Swapping residues in a minibinder against a Bacillales N-acetyltransferase domain

The surface to be covered on this N-acetyltransferase domain-containing protein from Bacillales is mostly strands and loops. Aromatic and aliphatic side chains run across it, with arginines around the rim. The 63-residue binder meets it with two helices and a short strand. All structures and binding effects here are model predictions, and experiments might show otherwise.

Target sequence: MEASFPPSEFRTYEGQRALLAAPRYRLITERESESGLSAFMAVWEFPEFRFVEHFAVVPAMRGRGLGERLLKSYLEKSPGLVLLEVEPPDSEWPRRRIGFYERLGFTLNPYPYAQPPLRVGQSALPLHIMSYPGLLEERQFAFFKETVFRVVYKVL

Starting binder: SSEEEEEEFLVRQARRILRPIKYAVRSGADDSTIELLMMLLDMVIDMMEKKGFFPDIIFFFPQ

Predicted starting complex, target first:
Amino acid sequence: MEASFPPSEFRTYEGQRALLAAPRYRLITERESESGLSAFMAVWEFPEFRFVEHFAVVPAMRGRGLGERLLKSYLEKSPGLVLLEVEPPDSEWPRRRIGFYERLGFTLNPYPYAQPPLRVGQSALPLHIMSYPGLLEERQFAFFKETVFRVVYKVL
Amino acid sequence: SSEEEEEEFLVRQARRILRPIKYAVRSGADDSTIELLMMLLDMVIDMMEKKGFFPDIIFFFPQ
């Protein structure tokens, strides 16, 4: 539900906190004319931050820097805070992924975090939050978590 | 409106594919599985484009 107040009524509610704007959901893609989709990034754009929900490159297109270029282009064009979830750096694959994001200017945050179950019967998944262009303050992290759990995961 | 309902339906279909892709990548599924899922997503994006919903278009979700 978007802000439903007419502009004139909005102006008469002095001191009223700005109504929560409906988040935008962007599906940013790279497509080749003959091979189709090669990469995509699905992003929730809230007023206070952007949350990268999905980010993938077709396996045949890996190693060409396509993912790096797609994310870098997005960061350059979209000012403000960008956040994403990563697996803990407990093994080689997650460590490589974290290194990829760090090279692009993301920072691993120290706050405990677990993704809510995506399907019935699954348990919460321990993850970490990375943020661009720098660390989150504790208050920012709490706001991010409450917003994403409510809007994206629909568990609040 | 029926256009809003249609857009919501197409977005829902795309998201039904995005989550399996996330699972496949996270769990280390073979490349052919990921490629098949990406082809399915490409089909949904094509349907969106035919309806005037372009891949880089902003989707609005009700709260």
């Amino acid at each position: 539900m978007e802000a439903s107040f007419p502009p004139s009524e909005f102006r008469t509610y002095e001191g009223q906190r700005a109504l929560l704007a409906a988040p935008r959901y962007r599906l940013i893609t790279e497509r080749e004319s003959e091979s189709g989709l090669s990469a995509f990034m699905a992003v929730w754009e809230f007023p206070e931050f952007r949350f990268v929900e999905h980010f993938a490159v077709v396996p045949a297109m890996r190693g060409r820097g396509l993912g790096e270029r797609l994310l870098k282009s997005y960061l350059e064009k979209s000012p403000g805070l960008v956040l994403l979830e990563v697996e803990p750096p407990d093994s080689e694959w997650p460590r490589r992924r974290i290194g990829f994001y760090e090279r692009l200017g993301f920072t691993l945050n120290p706050y405990p975090y677990a993704q809510p179950p995506l399907r019935v019967g699954q348990s919460a998944l321990p993850l970490h939050i990375m943020s661009y262009p720098g660390l989150l303050e504790e208050r920012q992290f709490a706001f991010f978590k409450e917003t994403v759990f409510r809007v994206v995961y629909k568990v609040l | 409106s029926s256009e809003e309902e249609e857009e919501e339906f197409l977005v829902r279909q795309a998201r039904r594919i995005l989550r399996p892709i996330k699972y496949a990548v996270r769990s280390g599924a073979d490349d052919s599985t990921i490629e098949l899922l990406m082809m399915l997503l490409d089909m949904v994006i094509d349907m969106m484009e035919k309806k005037g919903f372009f891949p880089d278009i902003i989707f609005f979700f009700p709260q």

Every swap is in the binder and is made on the best design so far.

Round 1 is R19Y/I45K/I58N. Binder Arg19 grazes target Glu53, His54 and Leu118, Ile45 rests on target Leu27 and Leu37, and Ile58 on target Arg24. Judged against the starting design, the trio confers diminished predicted binding and is dropped. The model cannot place this variant reliably. A lysine between two leucines may be costly, but no swap is isolated.

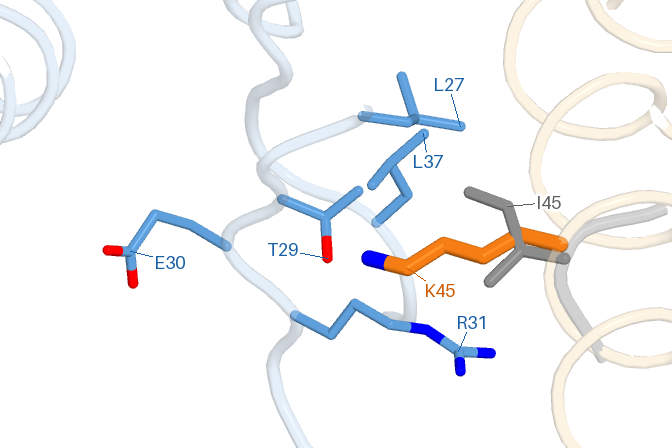
I45K, overlaid on the earlier pose near target Leu27 and Leu37, with the old side chain gray, the new one orange and the target blue. Dashes in these pictures mark polar contacts in a single prediction; the description keeps to bonds found in a majority of the models.

Round 2 is D31N/F60Y. Binder Asp31 touches target Pro59 and forms a salt bridge with Arg62, while Phe60 brushes target Pro23 and Arg24. The predicted binding call is no change, so neither is kept. Asn31 retains the proline contact without the bridge, Tyr60 reaches target Ala22, and binder Pro55 gains a backbone hydrogen bond to target Leu27. Gains and losses may cancel.

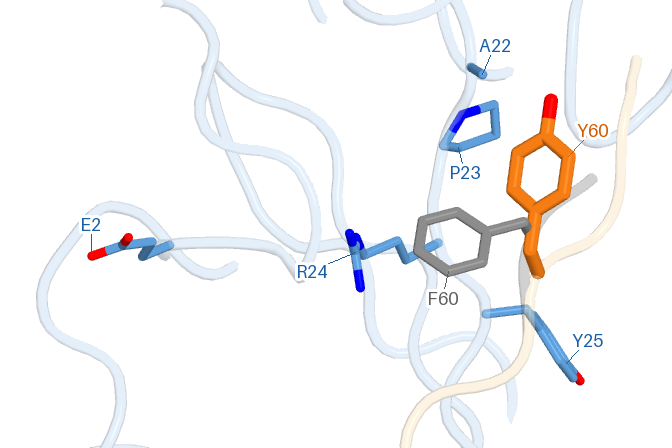
F60Y near target Ala22, Pro23 and Arg24.

Round 3 is I57W, where the binder's isoleucine skims target Tyr25, Arg26 and Leu27. The modeled complex suggests essentially unchanged binding, and Ile57 stays. Tryptophan settles against target Tyr25, but the binder shifts and its Ile58 and Phe59 lose their contacts, perhaps offsetting the gain.

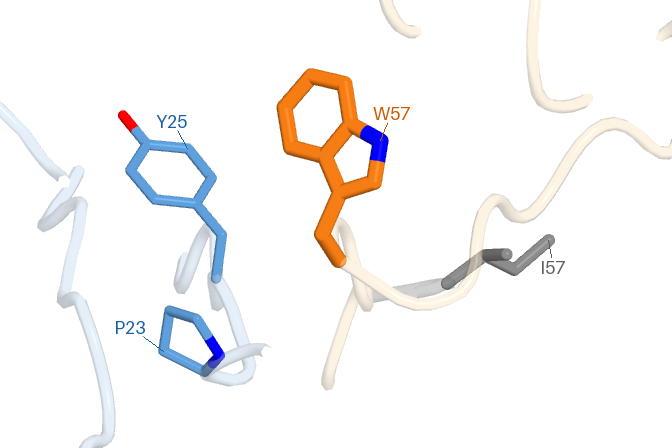
I57W near target Pro23 and Tyr25, with the old binder overlaid on the new pose.

Round 4 is F59M. Binder Phe59 lies against target Tyr25, their backbones hydrogen bonded. The swap is worth a look because it hardly moves predicted binding, and it is not kept. Met59 meets target Arg24 instead, while binder Leu18 and Asp56 gain contacts with target Leu27. The strand seems able to trade one attachment for another.

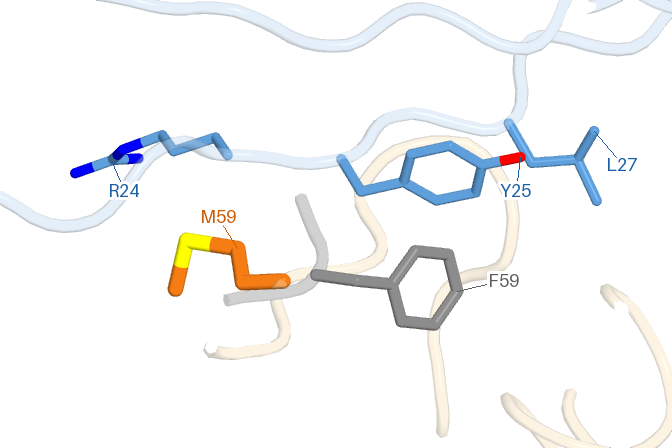
F59M beside target Arg24, Tyr25 and Leu27.

Round 5 examines L18K/D42N/I58V. Binder Leu18 sits on target Phe40 and His54, Asp42 pairs with target Arg31 and touches Gly36 and Leu37, and Ile58 meets target Arg24. Predicted binding is diminished, and the set is dropped. No dependable pose emerges. A charge against target Phe40 and a lost salt bridge are both plausible causes.

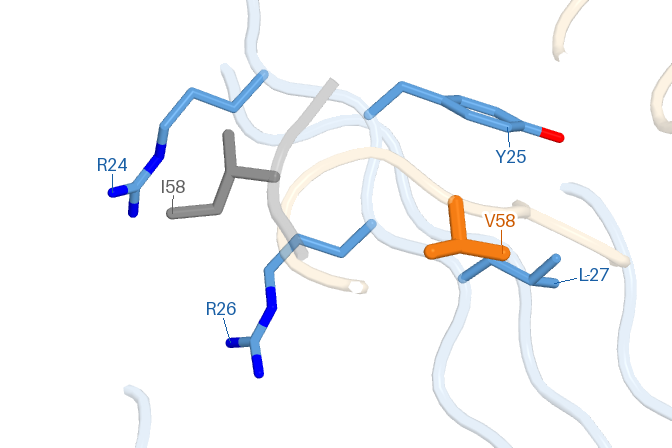
I58V, overlaid on the earlier pose near target Arg24 and Tyr25.

Round 6 is Y23E/I34V/I45L. Binder Tyr23 has no steady partner, Ile34 touches target Pro59, and Ile45 spans target Leu27 and Leu37. This sequence is predicted to bind about as tightly and is set aside. Glu23 forms a salt bridge with target Arg119, Val34 keeps Pro59, and Leu45 keeps only Leu37. The new bridge may be too exposed to add much.

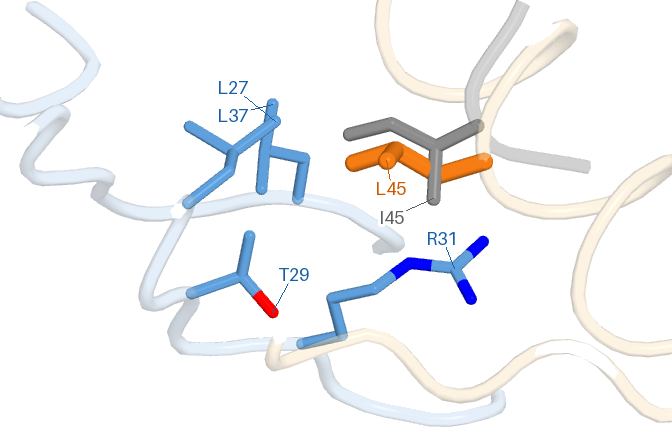
I45L among target Leu27, Thr29, Arg31 and Leu37.

Round 7 is F60M, replacing the binder ring that brushes target Pro23 and Arg24. Judged against the best design so far, it confers no real change in predicted binding, and Phe60 remains. Methionine only grazes target Arg24, and binder Phe61 leaves target Tyr25. The position appears peripheral.

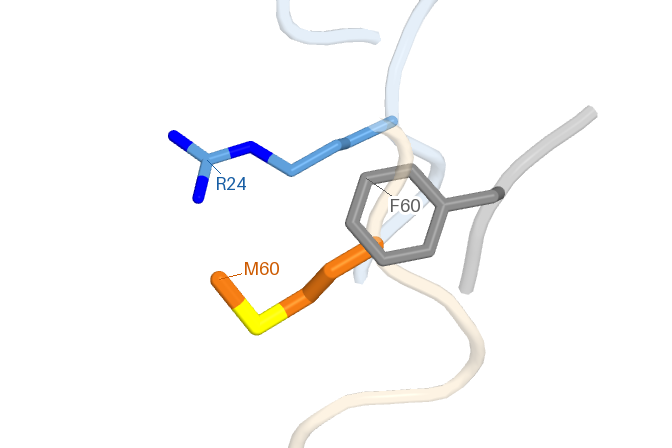
F60M near target Arg24, with the old binder overlaid on the new pose.

Round 8 is D56M. Binder Asp56 lightly touches target Arg26, Leu27 and Ile28. The predicted call is a loss, so the swap is discarded. The variant's placement is uncertain, and contacts cannot explain the result, though a polar group may suit the neighboring arginine better.

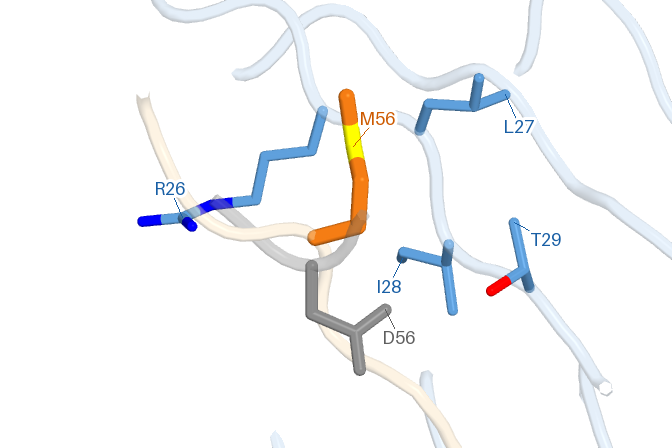
D56M near target Arg26, Leu27 and Ile28.

Round 9 is L18M, at the binder leucine resting on target Phe40 and His54. The modeled complex suggests much tighter binding, and this becomes the best design so far. Met18 keeps both partners and adds target Leu27 and Ala42. Binder Val11 now reaches target Tyr25, although binder Arg26, Phe59 and Phe61 each lose a contact. The longer, unbranched side chain probably fills this hydrophobic patch more fully.

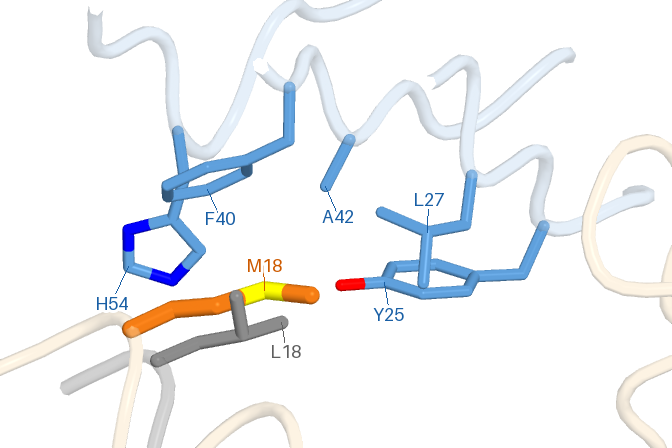
L18M among target Leu27, Phe40, Ala42 and His54.

Round 10 is M38F/D56Q. Binder Met38 lies across target Leu37, Ser38, Phe40 and Val58, and Asp56 still grazes the target strand around Arg26. The pair is worth a look because it improves predicted binding, and both are carried forward. Phe38 gives up target Ser38 but adds Ala56 and Val57, while Gln56 lies against target Arg26. A broad ring plausibly suits this nonpolar patch, but either swap could be responsible.

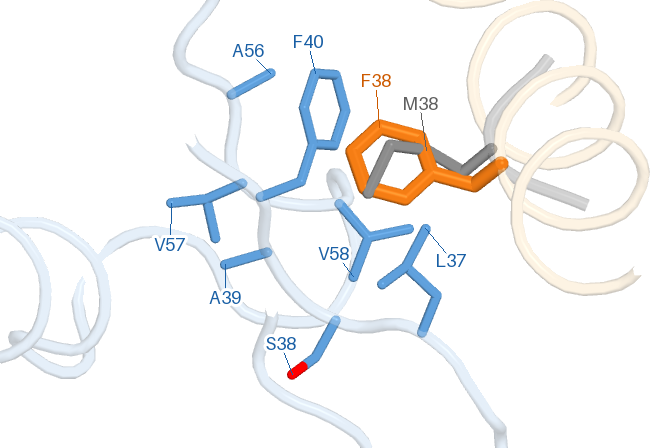
M38F among target Leu37, Phe40, Ala56, Val57 and Val58.

Round 11 examines P62I, at a binder proline with no steady target contact. Predicted binding is largely unaffected, and the proline stays. Ile62 reaches target Val151, but binder Ile58 leaves target Arg24 and Phe61 leaves target Trp44, apparently an even trade.

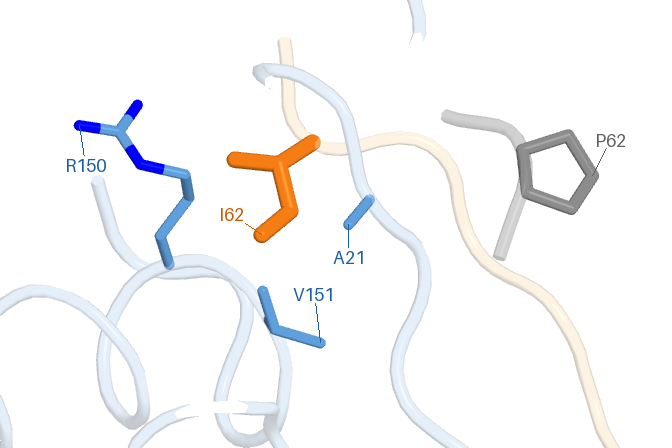
P62I near target Ala21, Arg150 and Val151, with the old binder overlaid on the new pose.

Round 12 is D31H/E49D/F61M. Binder Asp31 meets target Pro59 and Arg62, Glu49 pairs with target Arg31, and Phe61 touches target Trp44. This sequence is predicted to bind with similar tightness and is not adopted. His31 keeps only the proline, while Asp49 and Met61 have no steady partners. The two lost salt bridges seem dispensable here.

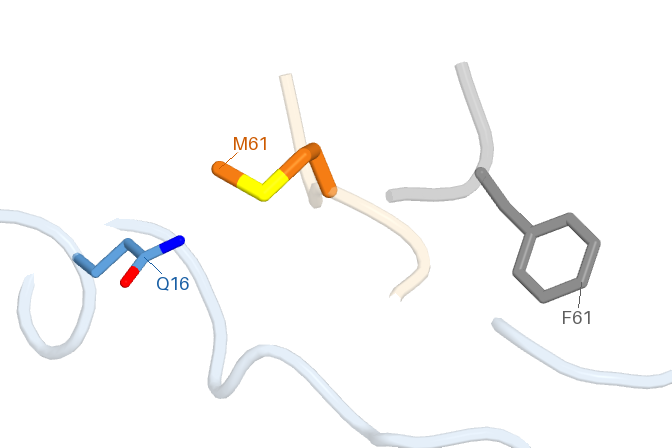
F61M near target Gln16, with the old binder overlaid on the new pose.

Round 13 is E7D, shortening a binder glutamate that has no steady target partner. Judged against the best design so far, it confers no appreciable change in predicted binding and is left out. Asp7 also stays clear of the target, though binder Ile57 picks up target Leu27.

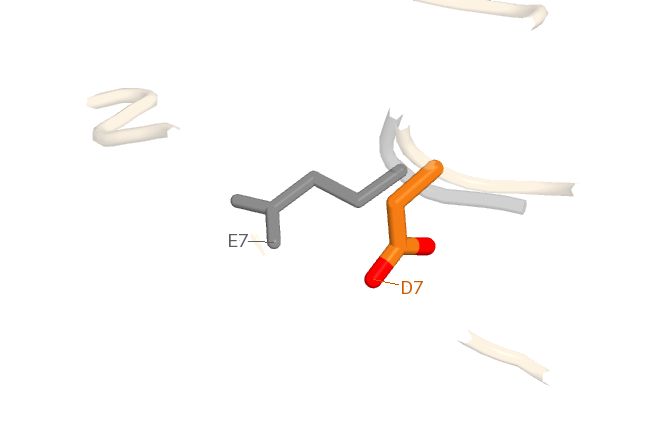
E7D, with no target residue close enough to draw.

Round 14 is R15M/E35R. Binder Arg15 lies on target Tyr25 and forms a salt bridge with Glu53, while Glu35 touches target Pro59. The predicted call is a loss, and both are dropped. Met15 meets target Tyr25 and Trp44 but cannot pair with Glu53. Arg35 only skims target Val58, and binder Asp31 loses its bridge to target Arg62. Poorer charge matching is a likely cause, though the swaps cannot be separated.

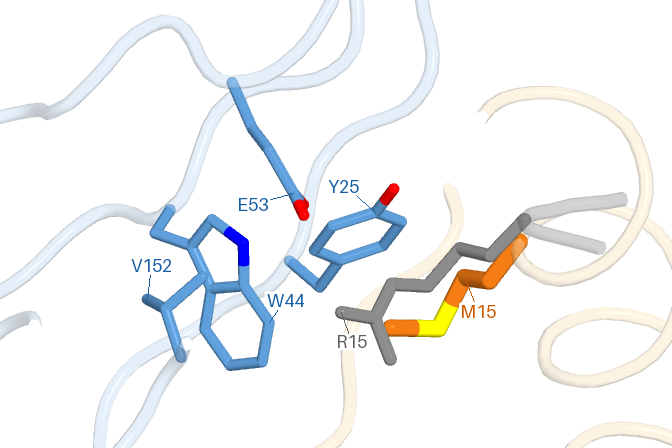
R15M beside target Tyr25, Trp44 and Glu53.

Round 15 is D31L/I45L. Binder Asp31 again starts on target Pro59 and Arg62, and Ile45 on target Leu27 and Leu37. The modeled complex suggests looser binding, so neither is kept. Leu31 retains only Pro59, and Leu45 trades target Leu27 for Thr29 and Arg31. Asn31 and His31 lost the same bridge without a net penalty, and Leu45 was tolerated earlier, so the cause may be a greasy residue at the polar rim, or the combination.

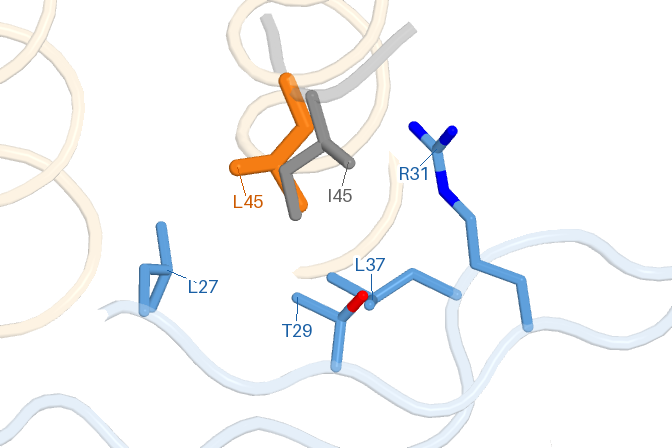
I45L near target Leu27, Thr29, Arg31 and Leu37.

Round 16 is V11W/I58T/P62I. Binder Val11 touches target Tyr25, Ile58 touches target Arg24, and Pro62 has no steady partner. The trio is worth a look because it improves predicted binding, and all three are carried forward. Trp11 spans target Tyr25 and Leu27, Thr58 meets target Ala22, and Ile62 makes no steady contact. Binder Pro55 and Phe59 gain backbone hydrogen bonds to target Leu27 and Pro23, while Phe61 leaves target Trp44. Since P62I alone was neutral, the larger ring or the resettled strand seems the likelier source.

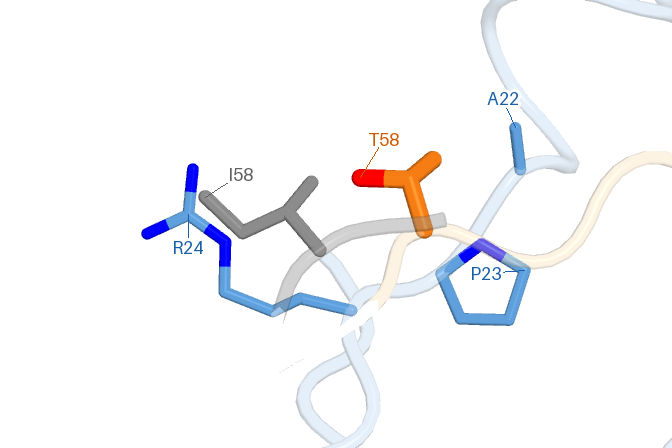
I58T beside target Ala22, Pro23 and Arg24.

Round 17 examines E7D on this newer background, where binder Glu7 still has no steady partner. Predicted binding is diminished, and the glutamate stays. Asp7 makes no steady contact either, but binder Tyr23 loses a hydrogen bond to target Gln115. Local contacts do not explain why this swap, neutral before, now costs something.

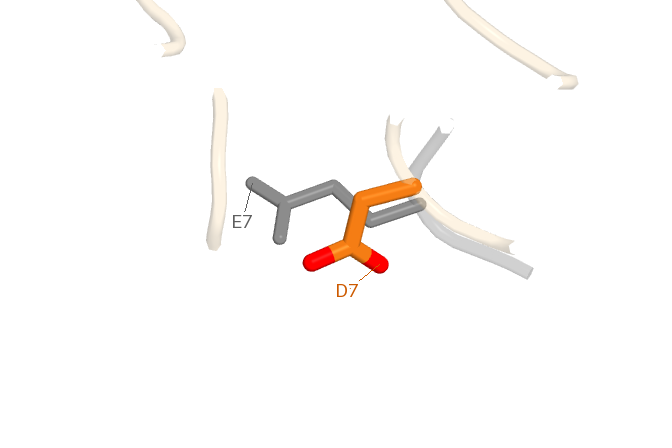
E7D, with no target residue within drawing range.

The overall best is the round 16 design, carrying V11W/L18M/M38F/D56Q/I58T/P62I. Its modeled interface is confident, and its predicted binding is far better than that of the start.

Final binder: SSEEEEEEFLWRQARRIMRPIKYAVRSGADDSTIELLFMLLDMVIDMMEKKGFFPQITFFFIQ

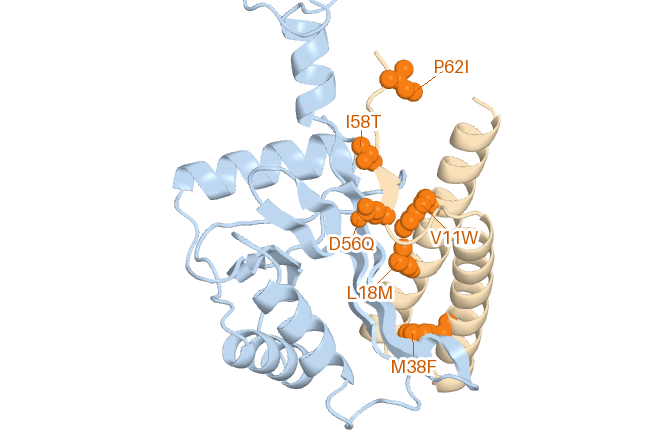
The final complex, with the target pale blue, the binder pale orange and the changed side chains as orange spheres.

The predictions favor a binder that fills the target's hydrophobic face around Tyr25, Leu27, Leu37 and Phe40. The clearest preference is for flexible methionine at binder position 18. Large aromatics at 11 and 38 also appear in improved designs, though only alongside other swaps, and aliphatic residues at 21, 41 and 45 complete the cover. Binder residues 55 to 59 pair with the target backbone from Pro23 to Leu27, with polar glutamine at 56 and threonine at 58.

At the rim, the favored design matches binder Arg15 to target Glu53, Asp42 and Glu49 to target Arg31, and Asp31 to target Arg62, although the bridges from 31 and 49 appear expendable. The predictions argue against methionine at binder position 56. More tentatively, since these came in groups, they discourage lysine at 18 or 45, leucine at 31, and removing the charge at 15 while reversing it at 35.